# Recognition of a RelE/StbE toxin by a helical minibinder

Target, a bacterial type II toxin-antitoxin mRNA interferase toxin of the RelE/StbE family: MFTLVVPDQFLKTANKFFNRHPDLISQLIKIIEILINDPLHPSLQLHSLKGKFKGLSAIRLAYKYRITIIMQIEKKEITLIDIGSHNNIYR

Starting binder, 64 residues: MTKEEALEQKAKLLIAIAKDSKELQEAVIDYYRNGDEETREGYREAARKNRKELSEVMKRAFSQ

Folding the sequences together gives this model.
């Protein structure tokens, strides 16, 4: 199982996001459980980001929404970085 | 980590996200009330171990 590292900046971003999308909190709960147990689970659609976002990966929160993470497999740590729409998270 | 430790870190995350928002607190309560019994029992155990860090909202969800 992986340990979550949750910076204060992510908590602020997530609070704003889920205030706008309270119906997605149940989906967050589901994906966090999958992420901790098996970050390579196909439902997460984990993929590495490129360019200025090199070193980050993204997982699917919902059809339109992604969460950006840093995965350190050797340490079994996942750092939650950002959350937002697919179009905005890559700009 | 153990199953209990994983539930604790998930509970702490949800509490932190929802702590100042009644709307988010209600969404978290609805999830726990409508979840299966294993899920609810896991969060009850996390709540007992981490009372200081749990919001009043989470305590309402686990009250029985």
């Amino acid at each position: 199982m992986f340990t979550l590292v949750v910076p204060d900046q992510f908590l602020k971003t997530a609070n704003k996001f889920f205030n706008r999308h309270p119906d997605l909190i149940s989906q967050l709960i589901k994906i966090i459980e999958i992420l901790i147990n098996d970050p390579l689970h196909p439902s997460l659609q984990l993929h590495s980001l490129k360019g200025k976002f090199k070193g980050l990966s993204a997982i699917r929160l919902a059809y339109k929404y992604r969460i950006t993470i840093i995965m350190q497999i050797e340490k079994k740590e996942i750092t939650l970085i950002d959350i937002g729409s697919h179009n905005n998270i890559y700009r | 980590m153990t199953k209990e430790e994983a539930l604790e870190q998930k509970a702490k995350l949800l509490i932190a996200i929802a702590k100042d928002s009644k709307e988010l607190q209600e969404a978290v309560i609805d999830y726990y009330r409508n979840g299966d019994e294993e899920t609810r029992e896991g969060y009850r155990e996390a709540a007992r171990k981490n009372r200081k860090e749990l919001s009043e909202v989470m305590k309402r969800a686990f009250s029985q």

The site considered here lay along two helical stretches of the target and the adjoining strands and loops. It offered nonpolar side chains, including V6, L11, F18, I25, I29, I32 and I36, among polar ones such as D8, N15, S26 and E33.

Every structure below, and every gain, loss or lack of change, was estimated by computation rather than measured. Each trial mutated the best binder so far, called the parent sequence. The starting binder could not be placed reliably on the target.

## 1. L14A, K22L, E23L and V28I

The combination of L14A in the binder's first helix with K22L, E23L and V28I in its second was inferior by the score. It shortened one nonpolar side chain, enlarged another and removed two charges. Neither sequence had a dependable binding mode, so contacts could not explain the decline, and the parent sequence was kept.

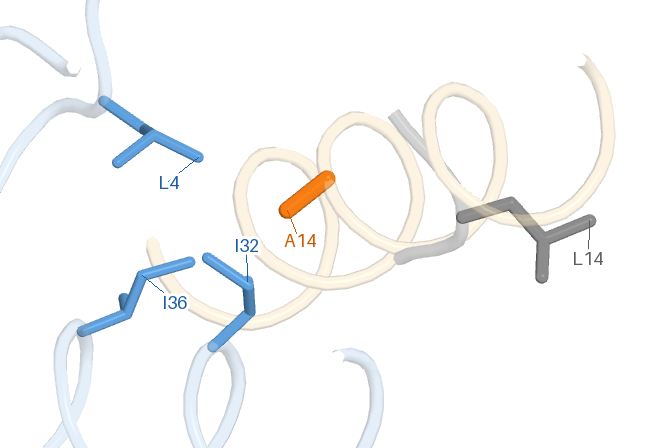
Binder mutation L14A near target L4, I32 and I36, with the binders superimposed, the old side chain gray, the new one orange and target residues blue. Each close-up shows one of several predicted models, with close polar atoms joined by dashes; the text counts only contacts that most of the models share.

## 2. T2I and E23R

T2I in the N-terminal loop and E23R in the second helix left the score essentially unchanged. Added hydrophobicity and a charge reversal left the binder's placement unresolved, and neither mutation was retained.

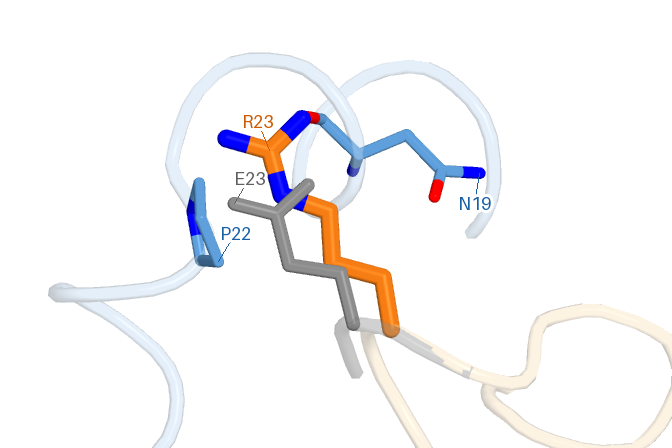
Binder mutation E23R with target N19 and P22.

## 3. L24M and V28M

Together, L24M and V28M were expected to reduce affinity. Two branched side chains on the second helix became flexible methionines, but there were no trustworthy contacts to compare. The pair was discarded.

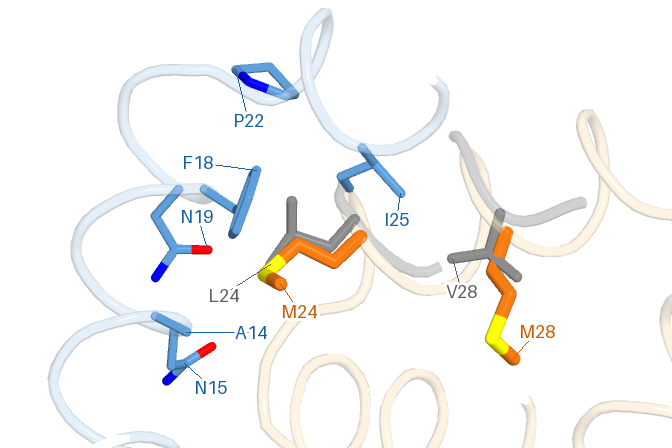
Binder mutations L24M and V28M with target A14, N15, F18, N19, P22 and I25.

## 4. I17R and Y31L

A variant carrying I17R and Y31L was inferior by the score and was set aside. The first helix gained a charge and the second lost an aromatic ring. The binding geometry remained uncertain, leaving the cause open.

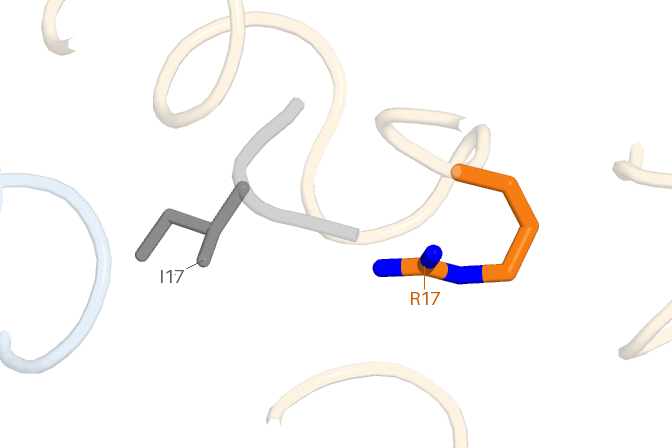
Binder mutation I17R in superimposed models, with no target residue near enough to draw.

## 5. A6G and L13A

Reduced affinity was expected from A6G with L13A, both in the first helix. Glycine generally destabilizes helices, and alanine offers less nonpolar surface than leucine. Either effect might have contributed, although no reliable interface was available to check. The parent sequence stood.

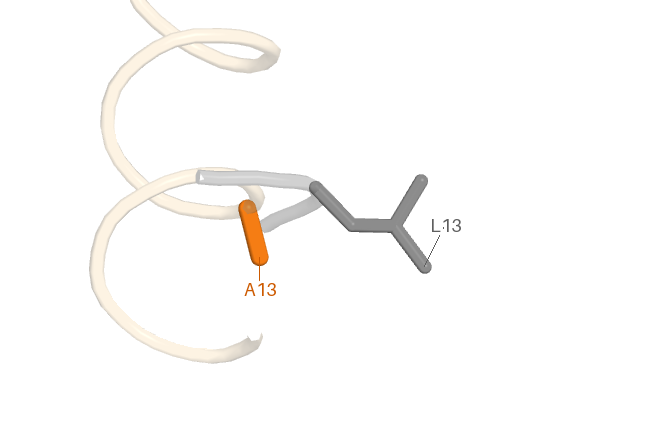
Binder mutation L13A in superimposed models, with no target residue within drawing distance.

## 6. S21T

The single mutation S21T was inferior by the score and was dropped. Threonine kept the hydroxyl but added a methyl group in the loop between the first two helices. The loop may have accommodated this branching poorly, though neither model offered dependable contacts.

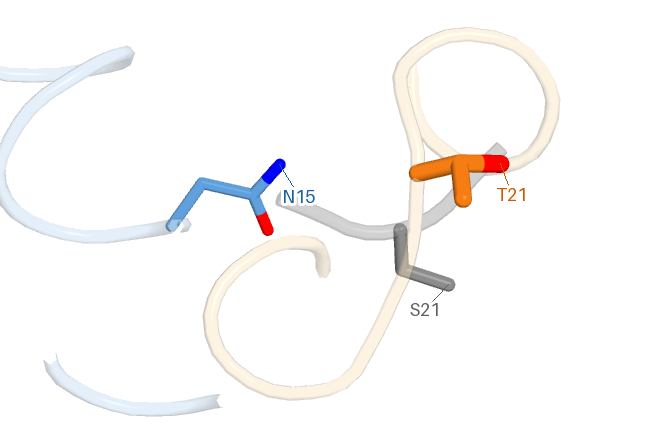
Binder mutation S21T near target N15, with the binders superimposed.

## 7. Q9R and L24I

Q9R in the first helix, paired with L24I in the second, was expected to reduce affinity. One added a positive charge and the other moved a branch point toward the backbone. With the binder's orientation still unsettled, no contact could be blamed, and the starting binder remained the parent sequence.

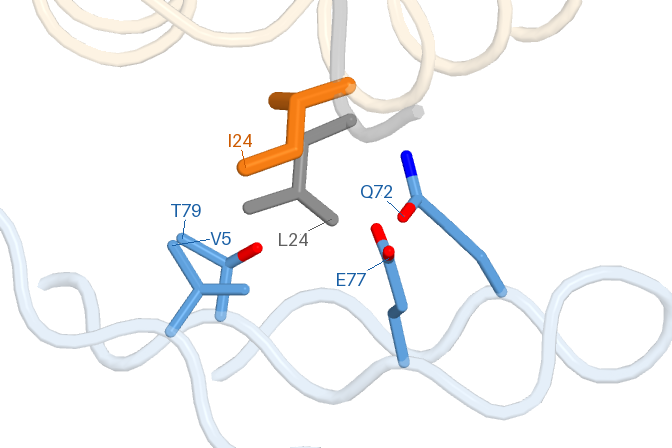
Binder mutation L24I near target V5, Q72, E77 and T79, with the binders superimposed.

## 8. Y43F

Y43F, in the third helix, was far superior by the score and entered the parent sequence. Removing one hydroxyl gave the binder a well-defined position on the target, yet binder F43 itself made no persistent contact there.

The effect was therefore probably indirect. Phenylalanine is easier to bury than tyrosine and may have improved the packing among the binder's helices, helping the first two present a coherent face. The contacts alone did not establish this.

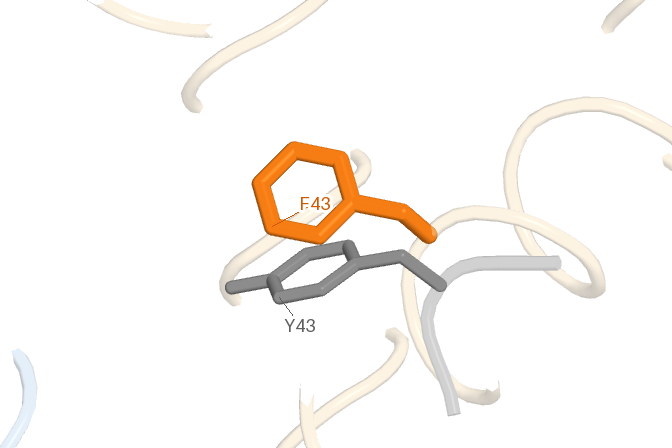
Binder mutation Y43F in superimposed models, with no target residue close enough to show.

## 9. K10E and Y31D

K10E with Y31D was expected to reduce affinity greatly. In the parent sequence, binder K10 on the first helix lay against target I32 and formed a salt bridge with target E33, while binder Y31 on the second rested on target I29. The variant lost its defined binding mode and was rejected. Repulsion from target E33 and a charge beside nonpolar target I29 were both plausible causes, which this trial could not separate.

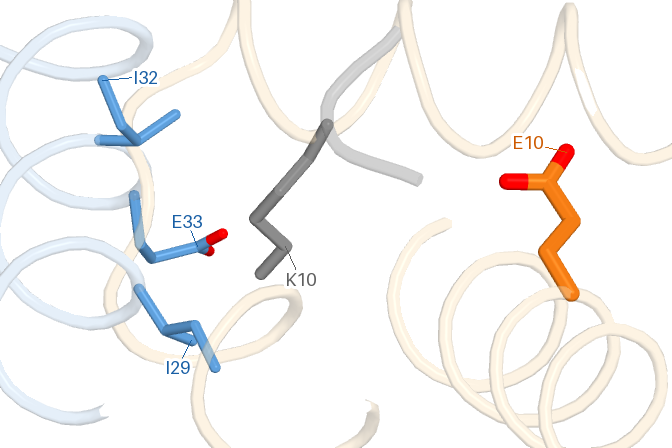
Binder mutation K10E near target I29, I32 and E33, with the binders superimposed.

## 10. K3Q

By the score, K3Q was inferior and was not kept. At this position near the start of the first helix, lysine and glutamine both touched target M1. The lost charge may have mattered, but the unchanged contact offered no explanation.

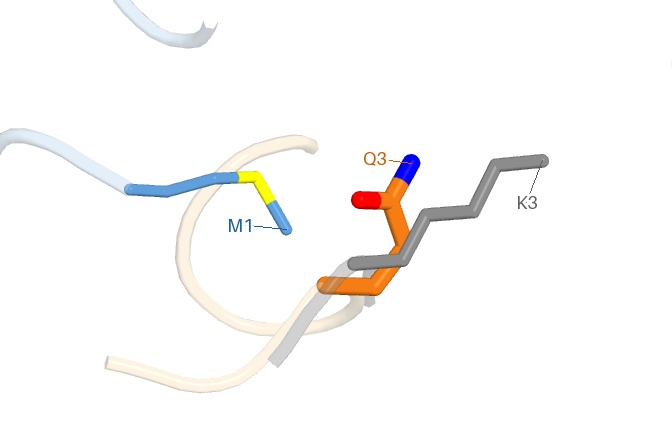
Binder mutation K3Q with target M1.

## 11. M1F and K19L

M1F and K19L together were far inferior by the score. Binder M1 had lain along target M1, F2 and T3, whereas binder K19, in the first helix, had no lasting partner on the target. The variant could not be positioned reliably and was discarded. A rigid ring may have fitted the target's N terminus less well than methionine, or the new leucine may have disturbed the binder itself.

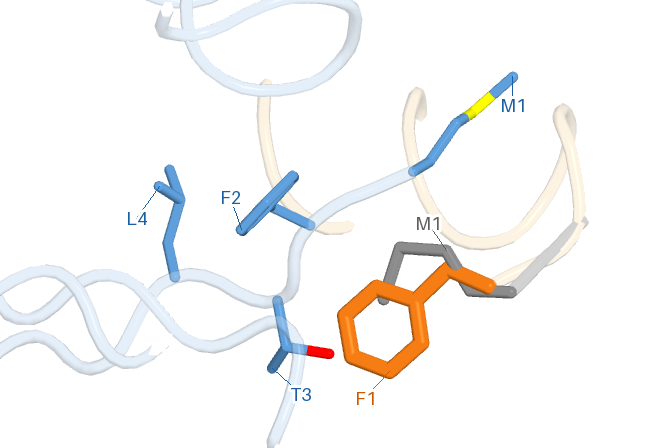
Binder mutation M1F near target M1, F2, T3 and L4, with the binders superimposed.

## 12. I17L

I17L, in the first helix, was expected to reduce affinity sharply. Binder I17 had packed against target A14 and F18 and made a backbone hydrogen bond with target N15. Leucine preserved these interactions and added packing against N15, but three contacts vanished elsewhere: binder K3 with target M1, binder L13 with target L80, and binder L24 with target P22.

Moving one branch point apparently shifted the seating of both helices, so that even an isomer was a costly replacement. Isoleucine was retained.

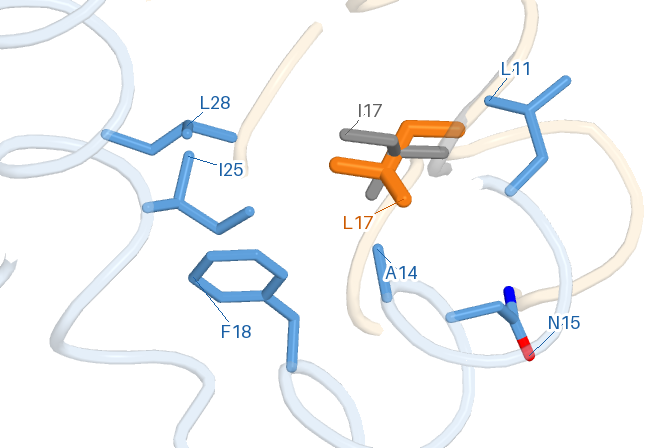
Binder mutation I17L with target L11, A14, N15, F18, I25 and L28.

## 13. L13Y

The L13Y variant was far inferior by the score. Binder L13, on the first helix, had occupied a hydrophobic patch formed by target V6, I32 and L80, and with tyrosine no dependable complex emerged. The larger ring or its polar hydroxyl probably did not suit this aliphatic surface, and leucine stayed.

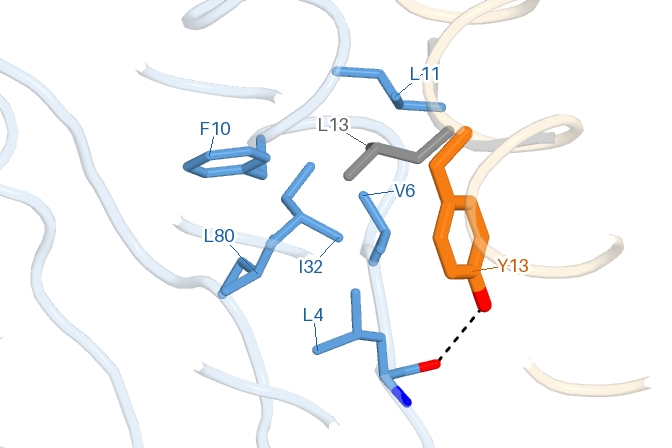
Binder mutation L13Y with target L4, V6, F10, L11, I32 and L80.

## 14. L14A and A16R

Enhanced affinity was expected from L14A with A16R, and both first-helix mutations joined the parent sequence. Binder A16 had touched only target L11. Arginine kept that contact and added a salt bridge with target D8, its hydrocarbon stem and charged tip suiting these neighboring residues. Binder A14 still met target I29, as leucine had.

Elsewhere, binder K10 gained packing against target E33 and binder Y31 against target S26, while binder K3 left target M1. The new salt bridge was a plausible source of the gain, but neither mutation was tested alone, and L14A had also been part of the inferior combination in trial 1.

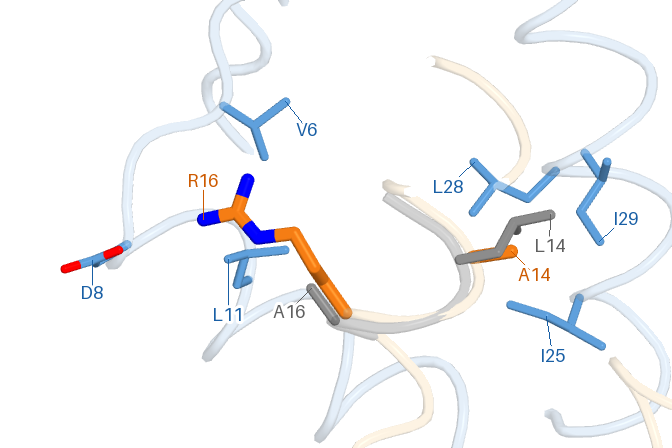
Binder mutations A16R and L14A with target V6, D8, L11, I25, L28 and I29.

## 15. L7F and I17M

L7F with I17M, both in the first helix, was far inferior by the score and was rejected. Binder residue 7 only grazed target E33 as either leucine or phenylalanine. At binder position 17, methionine kept the contact with target A14 and the backbone hydrogen bond with target N15, and also reached target F18, I25 and L28.

Wider contact thus did not ensure a better prediction. As in trial 12, the shape of isoleucine may have mattered, although L7F could have contributed.

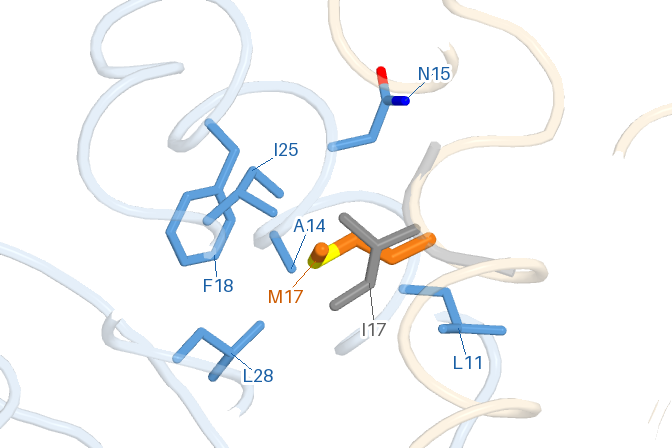
Binder mutation I17M with target L11, A14, N15, F18, I25 and L28.

## 16. I17E and L24K

A large reduction in affinity was expected from I17E and L24K. Binder I17 had rested on target A14, and binder L24 on target F18 and P22. With both positions charged, the binding mode became indeterminate, plausibly because charges are costly to strip of water against nonpolar surfaces. The parent sequence was unchanged.

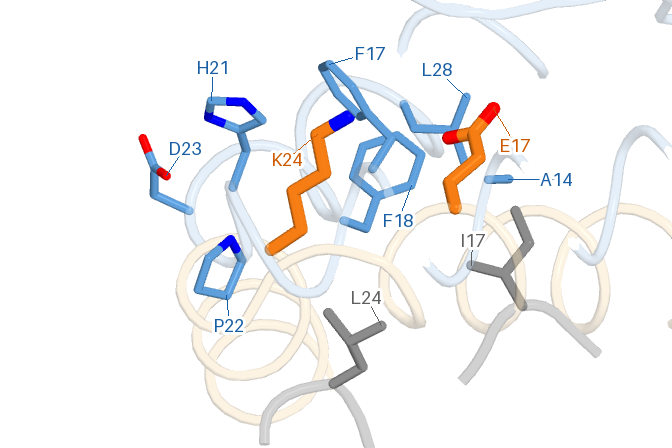
Binder mutations I17E and L24K near target A14, F17, F18, H21, P22, D23 and L28, with the binders superimposed.

## 17. M1Q, I17F, L24M and A27Y

The set M1Q, I17F, L24M and A27Y was far inferior by the score and was not adopted. Binder M1 had contacted target M1 and T3, binder I17 target A14 and N15, and binder L24 target F18 and P22. Binder A27, on the second helix, had just brushed target P22 and I25.

No reliable arrangement survived. Two new aromatic rings may have crowded the interface, but no single mutation could be held responsible.

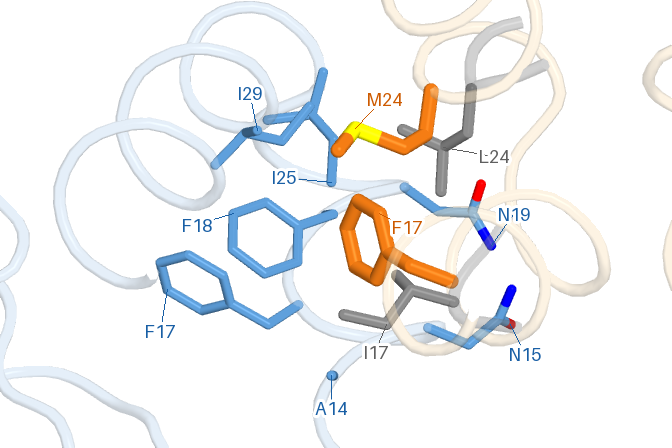
Binder mutations I17F and L24M near target A14, N15, F17, F18, N19, I25 and I29, with the binders superimposed.

## 18. L7R, K10I, Y31H and G35A

L7R, K10I, Y31H and G35A were jointly expected to enhance affinity, and all were kept. At binder position 10, isoleucine gave up the salt bridge with target E33 but maintained packing against target I29, I32 and E33 and extended it to I36. Binder H31 kept the tyrosine's contacts with target S26 and I29, adding a hydrogen bond to S26 and packing against target K30.

Binder R7 lost the leucine's glancing contact with target E33, and binder loop position 35 had no stable contact before or after. The gain plausibly came from positions 10 and 31, though no mutation was isolated. The salt bridge was dispensable in this combination.

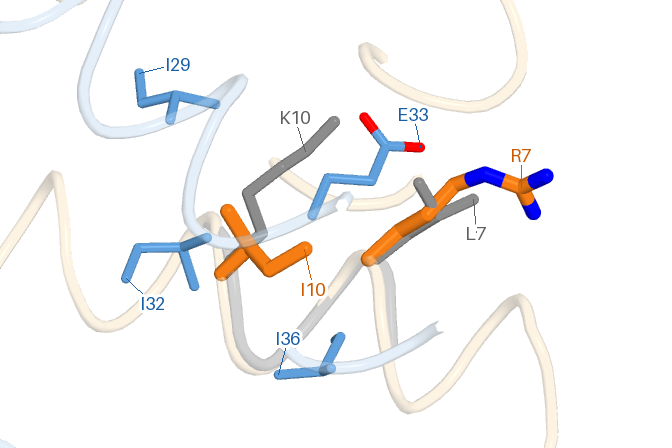
Binder mutations K10I and L7R with target I29, I32, E33 and I36.

## The resulting design

The best design overall came from trial 18: MTKEEAREQIAKLAIRIAKDSKELQEAVIDHYRNADEETREGFREAARKNRKELSEVMKRAFSQ

It carried L7R, K10I, L14A, A16R, Y31H, G35A and Y43F, was far superior to the starting binder by the score, and had a confidently predicted interface.

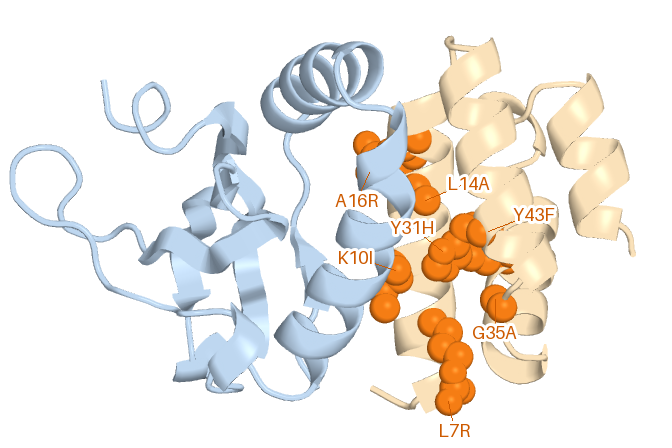
The whole final complex, with the target pale blue, the binder pale orange and side chains that differ from the start as orange spheres.

## What the target wants from a binder

The predictions favored an aliphatic ridge on the binder's first helix: I10 against target I29, I32 and I36, L13 against target V6, I32 and L80, and I17 against target A14. The second helix continued this nonpolar surface, with binder L24 on target F18 and P22 and binder V28 on target I25. Binder M1 covered the target's N terminus, and away from the interface phenylalanine was strongly preferred to tyrosine at binder position 43.

Around this core, the favored design placed polar groups beside specific partners. Binder R16 paired with target D8, while binder Q9 hydrogen-bonded to the backbone of target F2 and L4, binder S21 to target N19, and binder H31 to target S26.

The predictions argued most directly against tyrosine at binder position 13 and leucine at 17, and less strongly against threonine at 21 and glutamine at 3. Every variant that replaced binder I17 was inferior. Acidic residues at 10 and 31, or charges at 17 and 24, were strongly disfavored as pairs. Overall, the models favored nonpolar side chains of closely matched shape at the center of the interface, with charges and hydrogen bonds at its rim.